# Substitutions in a nanobody against a UPF0235 protein

Our target is UPF0235 protein DMG21_15615, from an Acidobacteriota bacterium.

Target sequence: MTDFRIEGKNLTFWVTVKPKSSRERLSTSSSGELCLAVHAPPVEGLANQACVRLLAESLGLPKNSIAIVAGRRSRRKLIRISGNACAGALSKLKALAGEGRSNR

Starting nanobody, numbered sequentially along the chain: EVQLVESGGGLVQAGGSLRLSCAASGSISSFRLVGWYRQAPGKQRVVVASISGSGITLYSNSVKGRFTISRDNAKNTVYLQMNSLKPEDTAVYYCWLTSASTREYWGQGTQVTVSS

Every structure and binding effect we discuss is a computational prediction, with no experimental measurement behind it.

## Arginine 32 to tyrosine, serine 54 to lysine, threonine 102 to leucine

With these three substitutions, predicted affinity decreases sharply from the starting design, our reference. In that design, Arg32 in CDR1 lies against the target's Gly60, Leu61 and Pro62, Ser54 in CDR2 hydrogen-bonds to target Glu57, and Thr102 in CDR3 grazes target Pro62. The mutant cannot be placed reliably, and we cannot single out a cause.

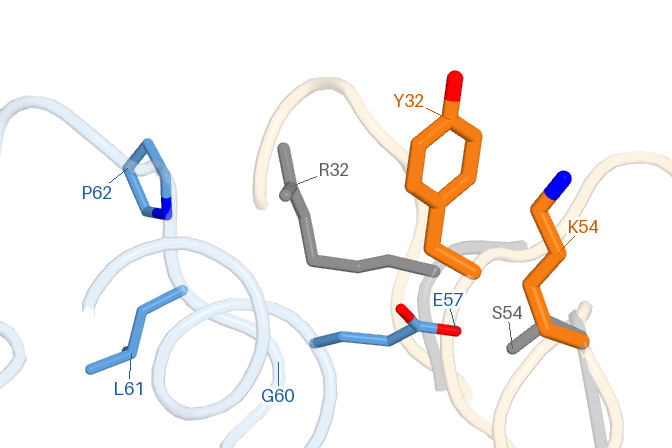
Arginine 32 to tyrosine and serine 54 to lysine, overlaid on the reference pose near target Glu57 and Gly60 to Pro62, with old side chains gray, new ones orange and target residues blue. In every panel, a dashed line is a polar contact in that particular model; the text counts only contacts that most of the models share.

## Threonine 102 to serine

Serine at 102 leaves predicted binding essentially unchanged. Both side chains only brush the target's Pro62, so threonine's extra methyl group seems to contribute little. We keep the reference.

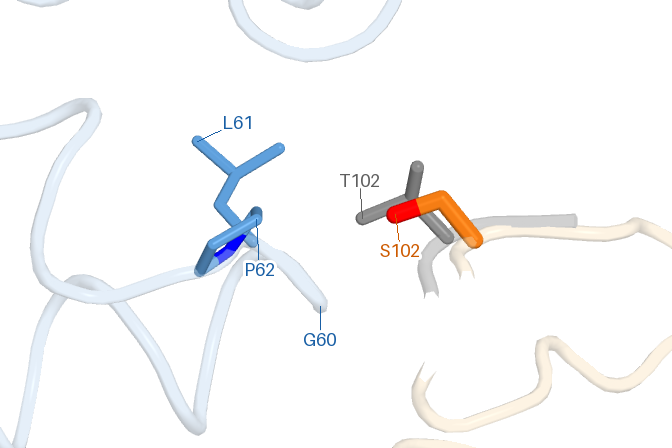
Threonine 102 to serine, beside target Gly60, Leu61 and Pro62.

## Serine 54 to arginine, alanine 100 to leucine

This pair is predicted to bind more tightly and becomes the reference. Where serine offered a hydrogen bond, Arg54 packs against the target's Glu57 and forms a salt bridge with it, despite the like charge of target Arg53 nearby. The binder's Ile56 also gains contact with target Glu24. Position 100, in CDR3, makes no lasting contact before or after, so arginine is the likelier contributor, though the two substitutions arrive together.

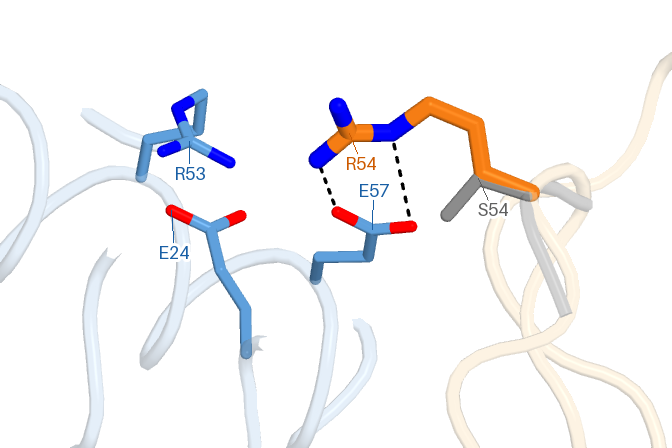
Serine 54 to arginine, with target Glu24, Arg53 and Glu57.

## Arginine 54 to leucine

Leucine here comes out behind in the prediction, so arginine stays. Leu54 still packs against the target's Glu57, and there is a hydrogen bond involving backbone, but the salt bridge is gone. Packing apparently does not make up for the lost charge pairing.

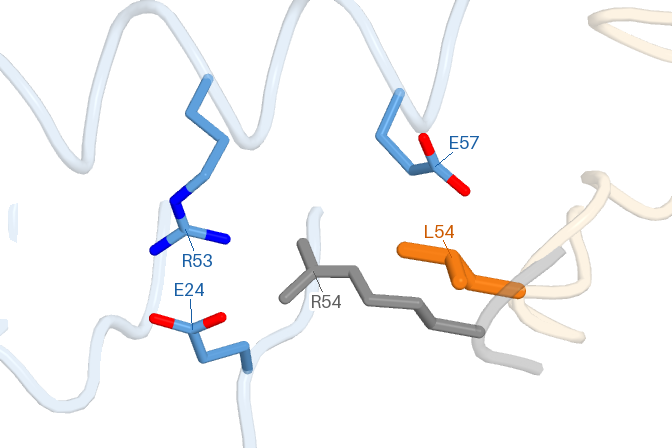
Arginine 54 to leucine, with target Glu24, Arg53 and Glu57.

## Serine 50 to arginine, serine 52 to histidine, isoleucine 56 to threonine

Together, these CDR2 substitutions are predicted to be strongly deleterious, and we discard them. In the reference, Ser50 skims the target's Ser58, Ser52 hydrogen-bonds to target Glu57, and Ile56 rests on target Glu24, Leu54 and Glu57. Enlarging both serines may crowd the target's helix while threonine removes nonpolar surface, but we have no dependable model of the complex to check.

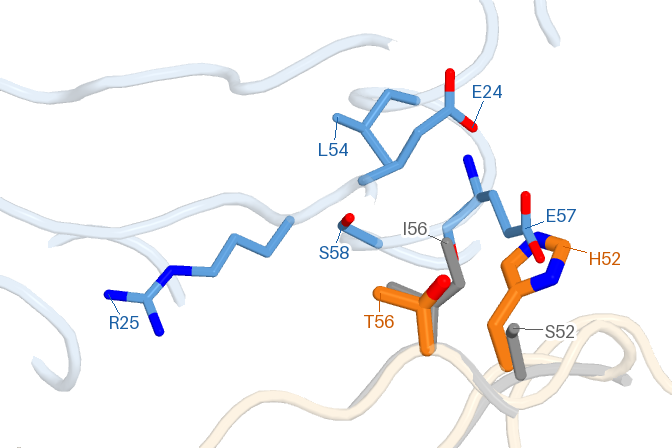
Isoleucine 56 to threonine and serine 52 to histidine, overlaid on the reference pose near target Glu24, Leu54, Glu57 and Ser58.

## Arginine 54 to valine

With valine, the binder is predicted to bind much more weakly than the reference, and we keep arginine. This short, branched side chain hardly reaches the target's Glu57, and the binder's Ile56 loses its contact with target Glu24. Valine gives up packing as well as charge, which may explain why it fares worse than leucine.

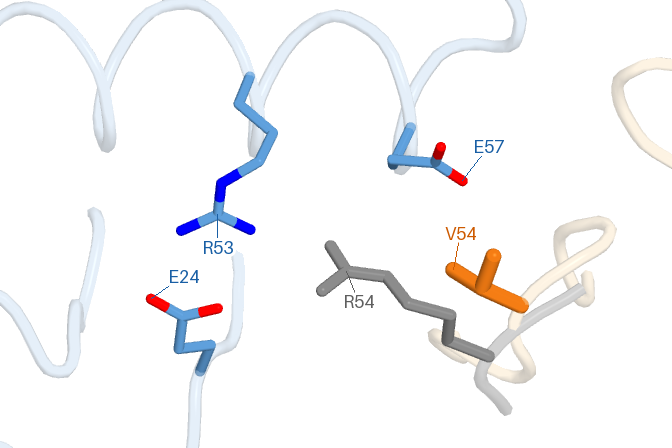
Arginine 54 to valine, with target Glu24, Arg53 and Glu57.

## Glycine 53 to proline

Predicted affinity increases with proline, giving us a new reference. Neither residue makes a persistent contact with the target, so the explanation is probably indirect. Proline restricts the backbone and may hold CDR2 in a useful shape between the binder's Ser52 and Arg54. In this design, Arg54 forms salt bridges with both target Glu24 and Glu57.

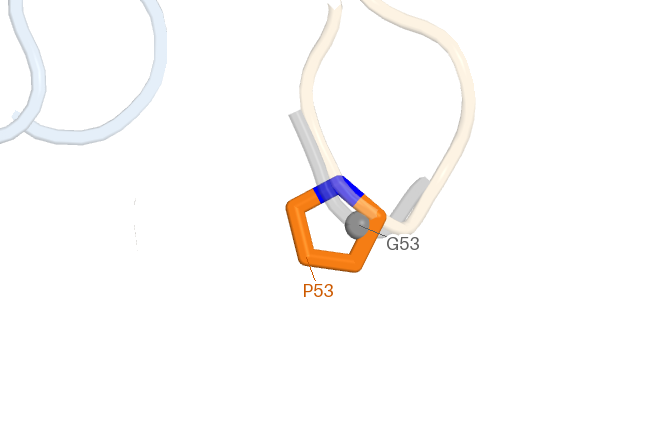
Glycine 53 to proline, with no target residue close enough to draw.

## Leucine 33 to methionine, serine 50 to glycine, arginine 54 to lysine

Predicted binding is greatly reduced for this mutant, which we set aside. The reference's Leu33, in CDR1, sits against target Leu59 and Gly60. Methionine keeps its nonpolar character and lysine keeps the charge at 54, while glycine may loosen the backbone at 50. With no trustworthy arrangement of the complex, we cannot say which substitution is costly.

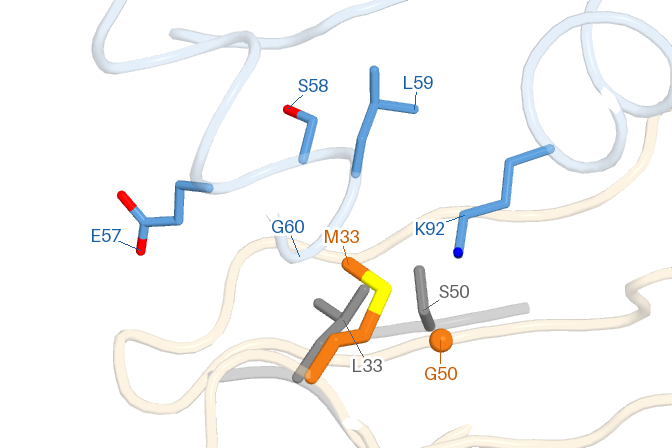
Leucine 33 to methionine and serine 50 to glycine, near target Glu57 to Gly60 and Lys92.

## Serine 52 to arginine

On its own, Arg52 falls far behind in the prediction, and serine stays. We might expect arginine to pair with the target's Glu57, yet no convincing complex emerges. Ser52 already packs against that glutamate and hydrogen-bonds to it, so there may be room only for a small side chain.

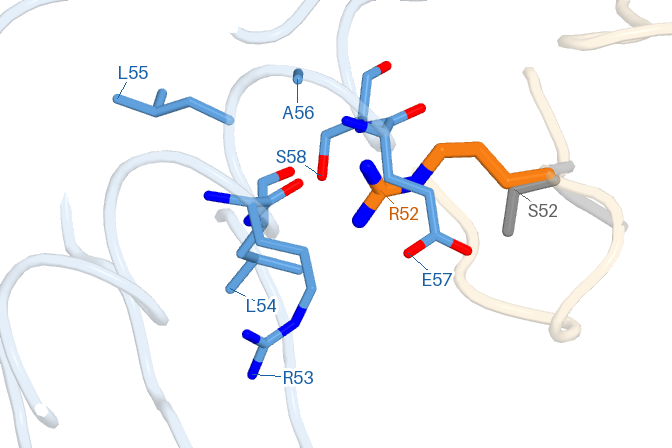
Serine 52 to arginine, overlaid on the reference pose beside target Arg53 through Ser58.

## Leucine 33 to alanine, leucine 58 to isoleucine

Replacing these two leucines decreases predicted affinity steeply, so we retain both. Alanine removes most of the side chain that meets target Leu59 and Gly60. Isoleucine reshapes a CDR2 residue that lightly touches target Leu26, Ser58, Leu59 and Leu96. Either could spoil the nonpolar fit, but the mutant's position on the target is too uncertain to tell.

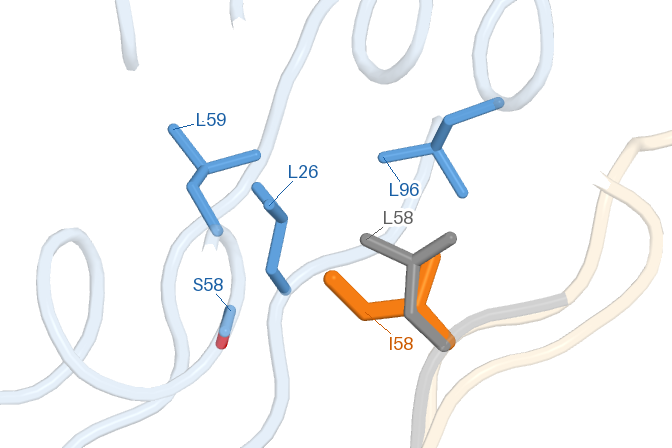
Leucine 58 to isoleucine, overlaid on the reference pose near target Leu26, Ser58, Leu59 and Leu96.

## Arginine 54 to serine, threonine 98 to glutamine, threonine 102 to glycine

This combination is predicted to be roughly neutral, and the reference stands. Ser54 trades two salt bridges for a hydrogen bond to target Glu57. In CDR3, Gln98 packs against target Gly60 and hydrogen-bonds to its backbone, where threonine only grazed it, while Gly102 gives up contact with target Pro62.

Elsewhere, the binder's Arg32 loses a hydrogen bond to the backbone of target Leu61, and its Leu33 loses contact with target Leu59. The glutamine may be offsetting these losses.

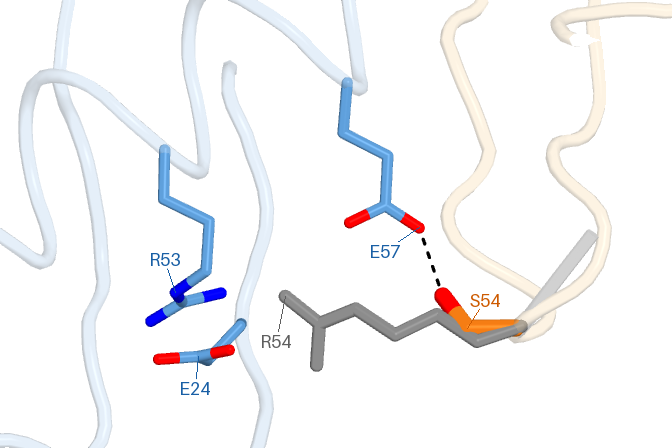
Arginine 54 to serine, with target Glu24, Arg53 and Glu57.

## Serine 52 to tyrosine, threonine 57 to valine, threonine 102 to isoleucine

The triple mutant is predicted to bind far more weakly and is dropped. It has no well-defined placement on the target. In the reference, Thr57 makes no consistent contact and Thr102 leans on target Pro62. Given the result with Arg52, we suspect the bulky tyrosine beside target Glu57, though its effect is not isolated.

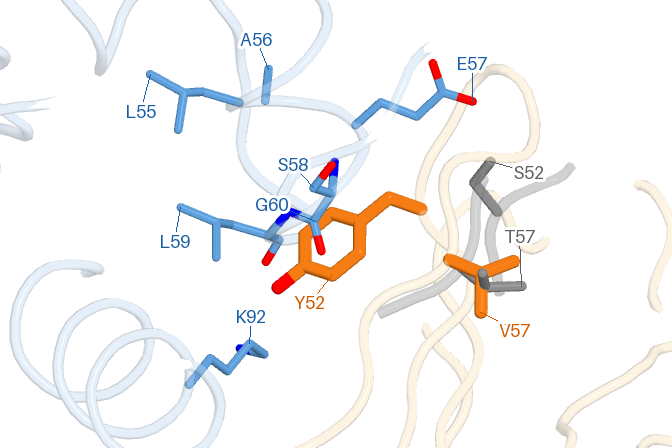
Serine 52 to tyrosine and threonine 57 to valine, overlaid on the reference pose near target Leu55 to Gly60 and Lys92.

## Serine 52 to aspartate, tyrosine 59 to serine

These two CDR2 substitutions reduce predicted binding severely, leaving the reference in place. Aspartate would put a negative charge where serine hydrogen-bonds to the target's Glu57, so repulsion is plausible. Ser59 also removes a ring that brushes target Leu96. Without a credible bound structure, both explanations remain open.

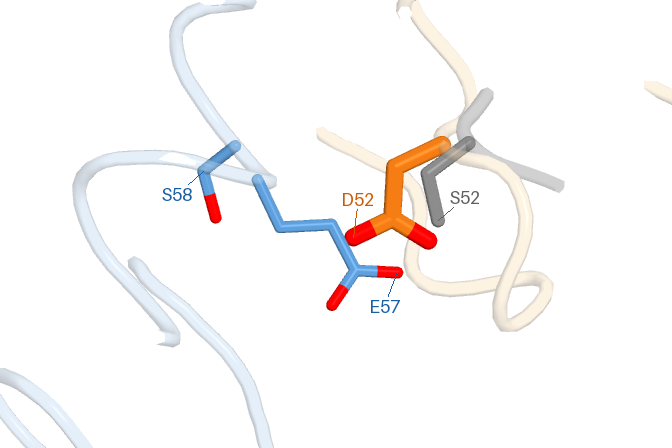
Serine 52 to aspartate, overlaid on the reference pose beside target Glu57 and Ser58.

## Serine 50 to alanine, arginine 54 to glutamine

Ala50 with Gln54 comes out well behind in the prediction, and we keep neither. Glutamine can donate hydrogen bonds but cannot reproduce arginine's salt bridges to target Glu24 and Glu57, and alanine removes a hydroxyl near target Ser58. The modelled complex is unreliable, so the reference contacts are our only clue.

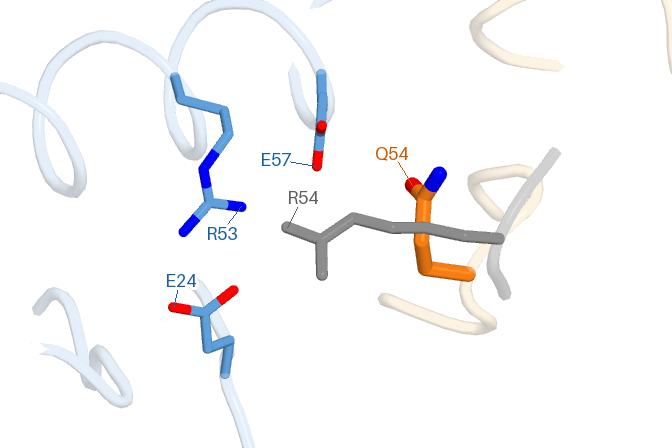
Arginine 54 to glutamine, with target Glu24, Arg53 and Glu57.

## Valine 34 to methionine, proline 53 to leucine, arginine 54 to serine

Here predicted affinity decreases drastically, and the reference is retained. The mutant finds no clear binding position. Val34, in CDR1, and Pro53 have no stable target contacts, so replacing them may disturb the binder's own shape. Serine forfeits the salt bridges at 54, but we have seen it tolerated alongside other substitutions.

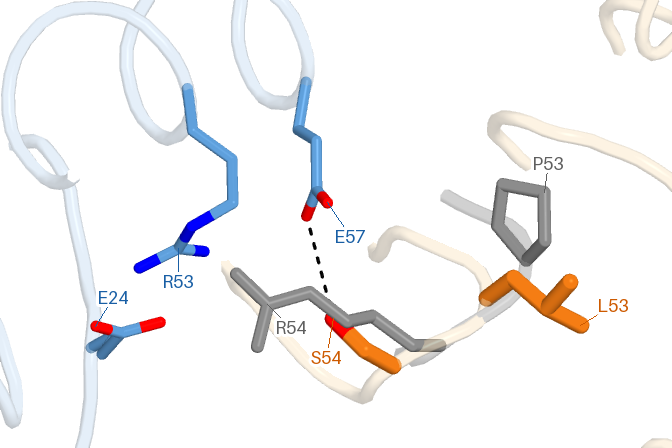
Arginine 54 to serine and proline 53 to leucine, with target Glu24, Arg53 and Glu57.

## Arginine 54 to tryptophan

Tryptophan at 54 is predicted to be highly deleterious, so arginine remains. We cannot locate this mutant on the target with confidence. A rigid, uncharged ring system is probably a poor match for target Glu24 and Glu57, which arginine reaches with a flexible chain and a charged tip.

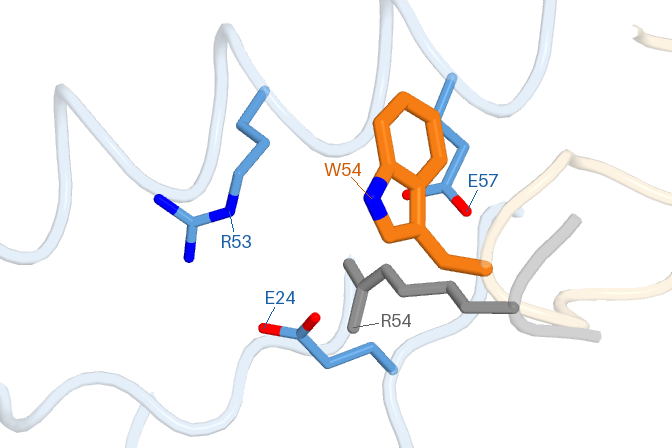
Arginine 54 to tryptophan, overlaid on the reference pose near target Glu24, Arg53 and Glu57.

## Isoleucine 28 to threonine, serine 50 to tryptophan, serine 99 to alanine

With these three, predicted binding is improved, and the mutant becomes the reference. Ser50 only skimmed the target's Ser58, whereas Trp50 hydrogen-bonds to that residue's backbone and packs against target Lys92 and Leu96. Tryptophan suits such a site, offering an NH donor and a broad nonpolar face.

Nearby, the binder's Leu33 gains contact with target Lys92 and its Leu58 settles against target Leu26 and Ser58, although its Ile56 loses target Glu24 and Leu54. Positions 28 and 99 make no sustained contact either way, so we infer that tryptophan contributes most, without having tested it alone.

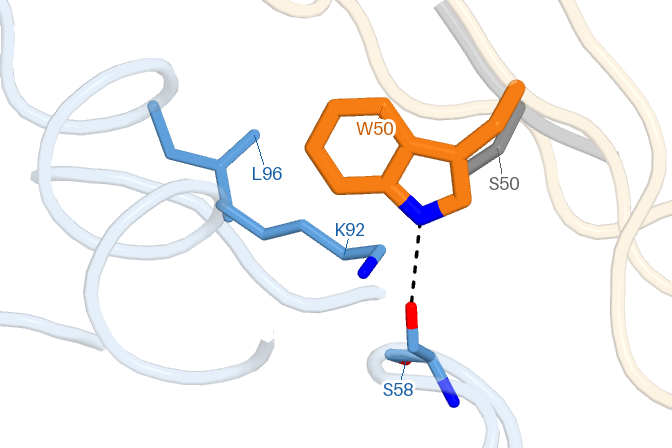
Serine 50 to tryptophan, with target Ser58, Lys92 and Leu96.

## Isoleucine 56 to leucine

Leu56 is predicted to bind much more weakly, and we keep isoleucine. In the reference, Ile56 packs against the target's Glu57, while the mutant yields no reliable complex. Branching next to the backbone may matter for CDR2's shape, but that contact alone does not explain so large an effect.

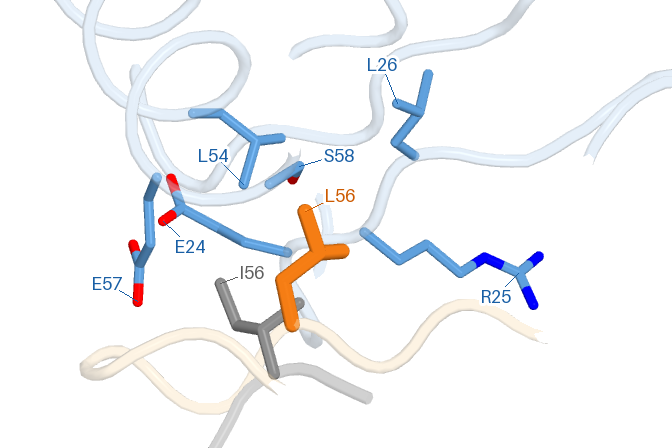
Isoleucine 56 to leucine, overlaid on the reference pose near target Glu24 to Leu26, Leu54, Glu57 and Ser58.

## What this target wants from a binder

Our best design carries Thr28, Trp50, Pro53, Arg54, Ala99 and Leu100. It comes out far ahead of the starting nanobody in the prediction, with a confidently modelled interface.

Final sequence: EVQLVESGGGLVQAGGSLRLSCAASGSTSSFRLVGWYRQAPGKQRVVVAWISPRGITLYSNSVKGRFTISRDNAKNTVYLQMNSLKPEDTAVYYCWLTALSTREYWGQGTQVTVSS

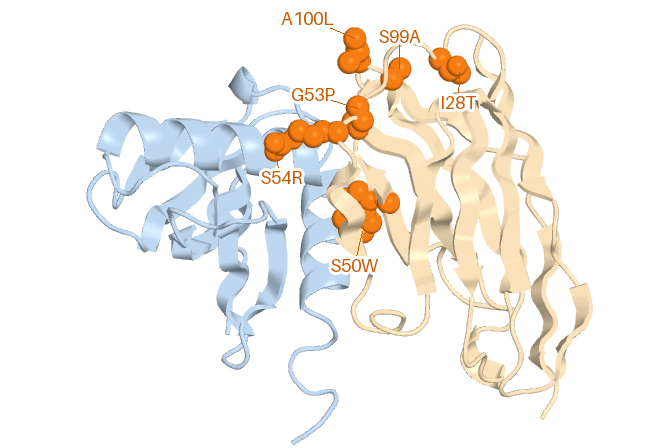
The final complex, with the target pale blue, the binder pale orange and side chains that differ from the start as orange spheres.

The predictions favor a CDR2 built around the target's Glu57: a small serine at 52 to hydrogen-bond with it, isoleucine at 56 to pack against it, and arginine at 54 to pair with it and with target Glu24. Proline at 53 is favored too, perhaps for its stiffness.

Beside this polar site, the favored design covers target Leu26, Leu59, Lys92 and Leu96 with large nonpolar side chains: the binder's Leu33, Trp50, Leu58 and Trp96. Its Arg32 and Thr102 meet the target loop around Pro62, and its framework residues Ser60 and Asn61 reach target Ala95.

The predictions argue against leucine, valine or tryptophan at binder position 54, leucine at 56 and arginine at 52. Histidine, tyrosine and aspartate at 52 also look risky, though we see them only in combinations. Above all, the favored side chain depends on the site: tryptophan belongs to the best design where it faces target Lys92 and Leu96, yet is strongly disfavored four positions later, facing the glutamates.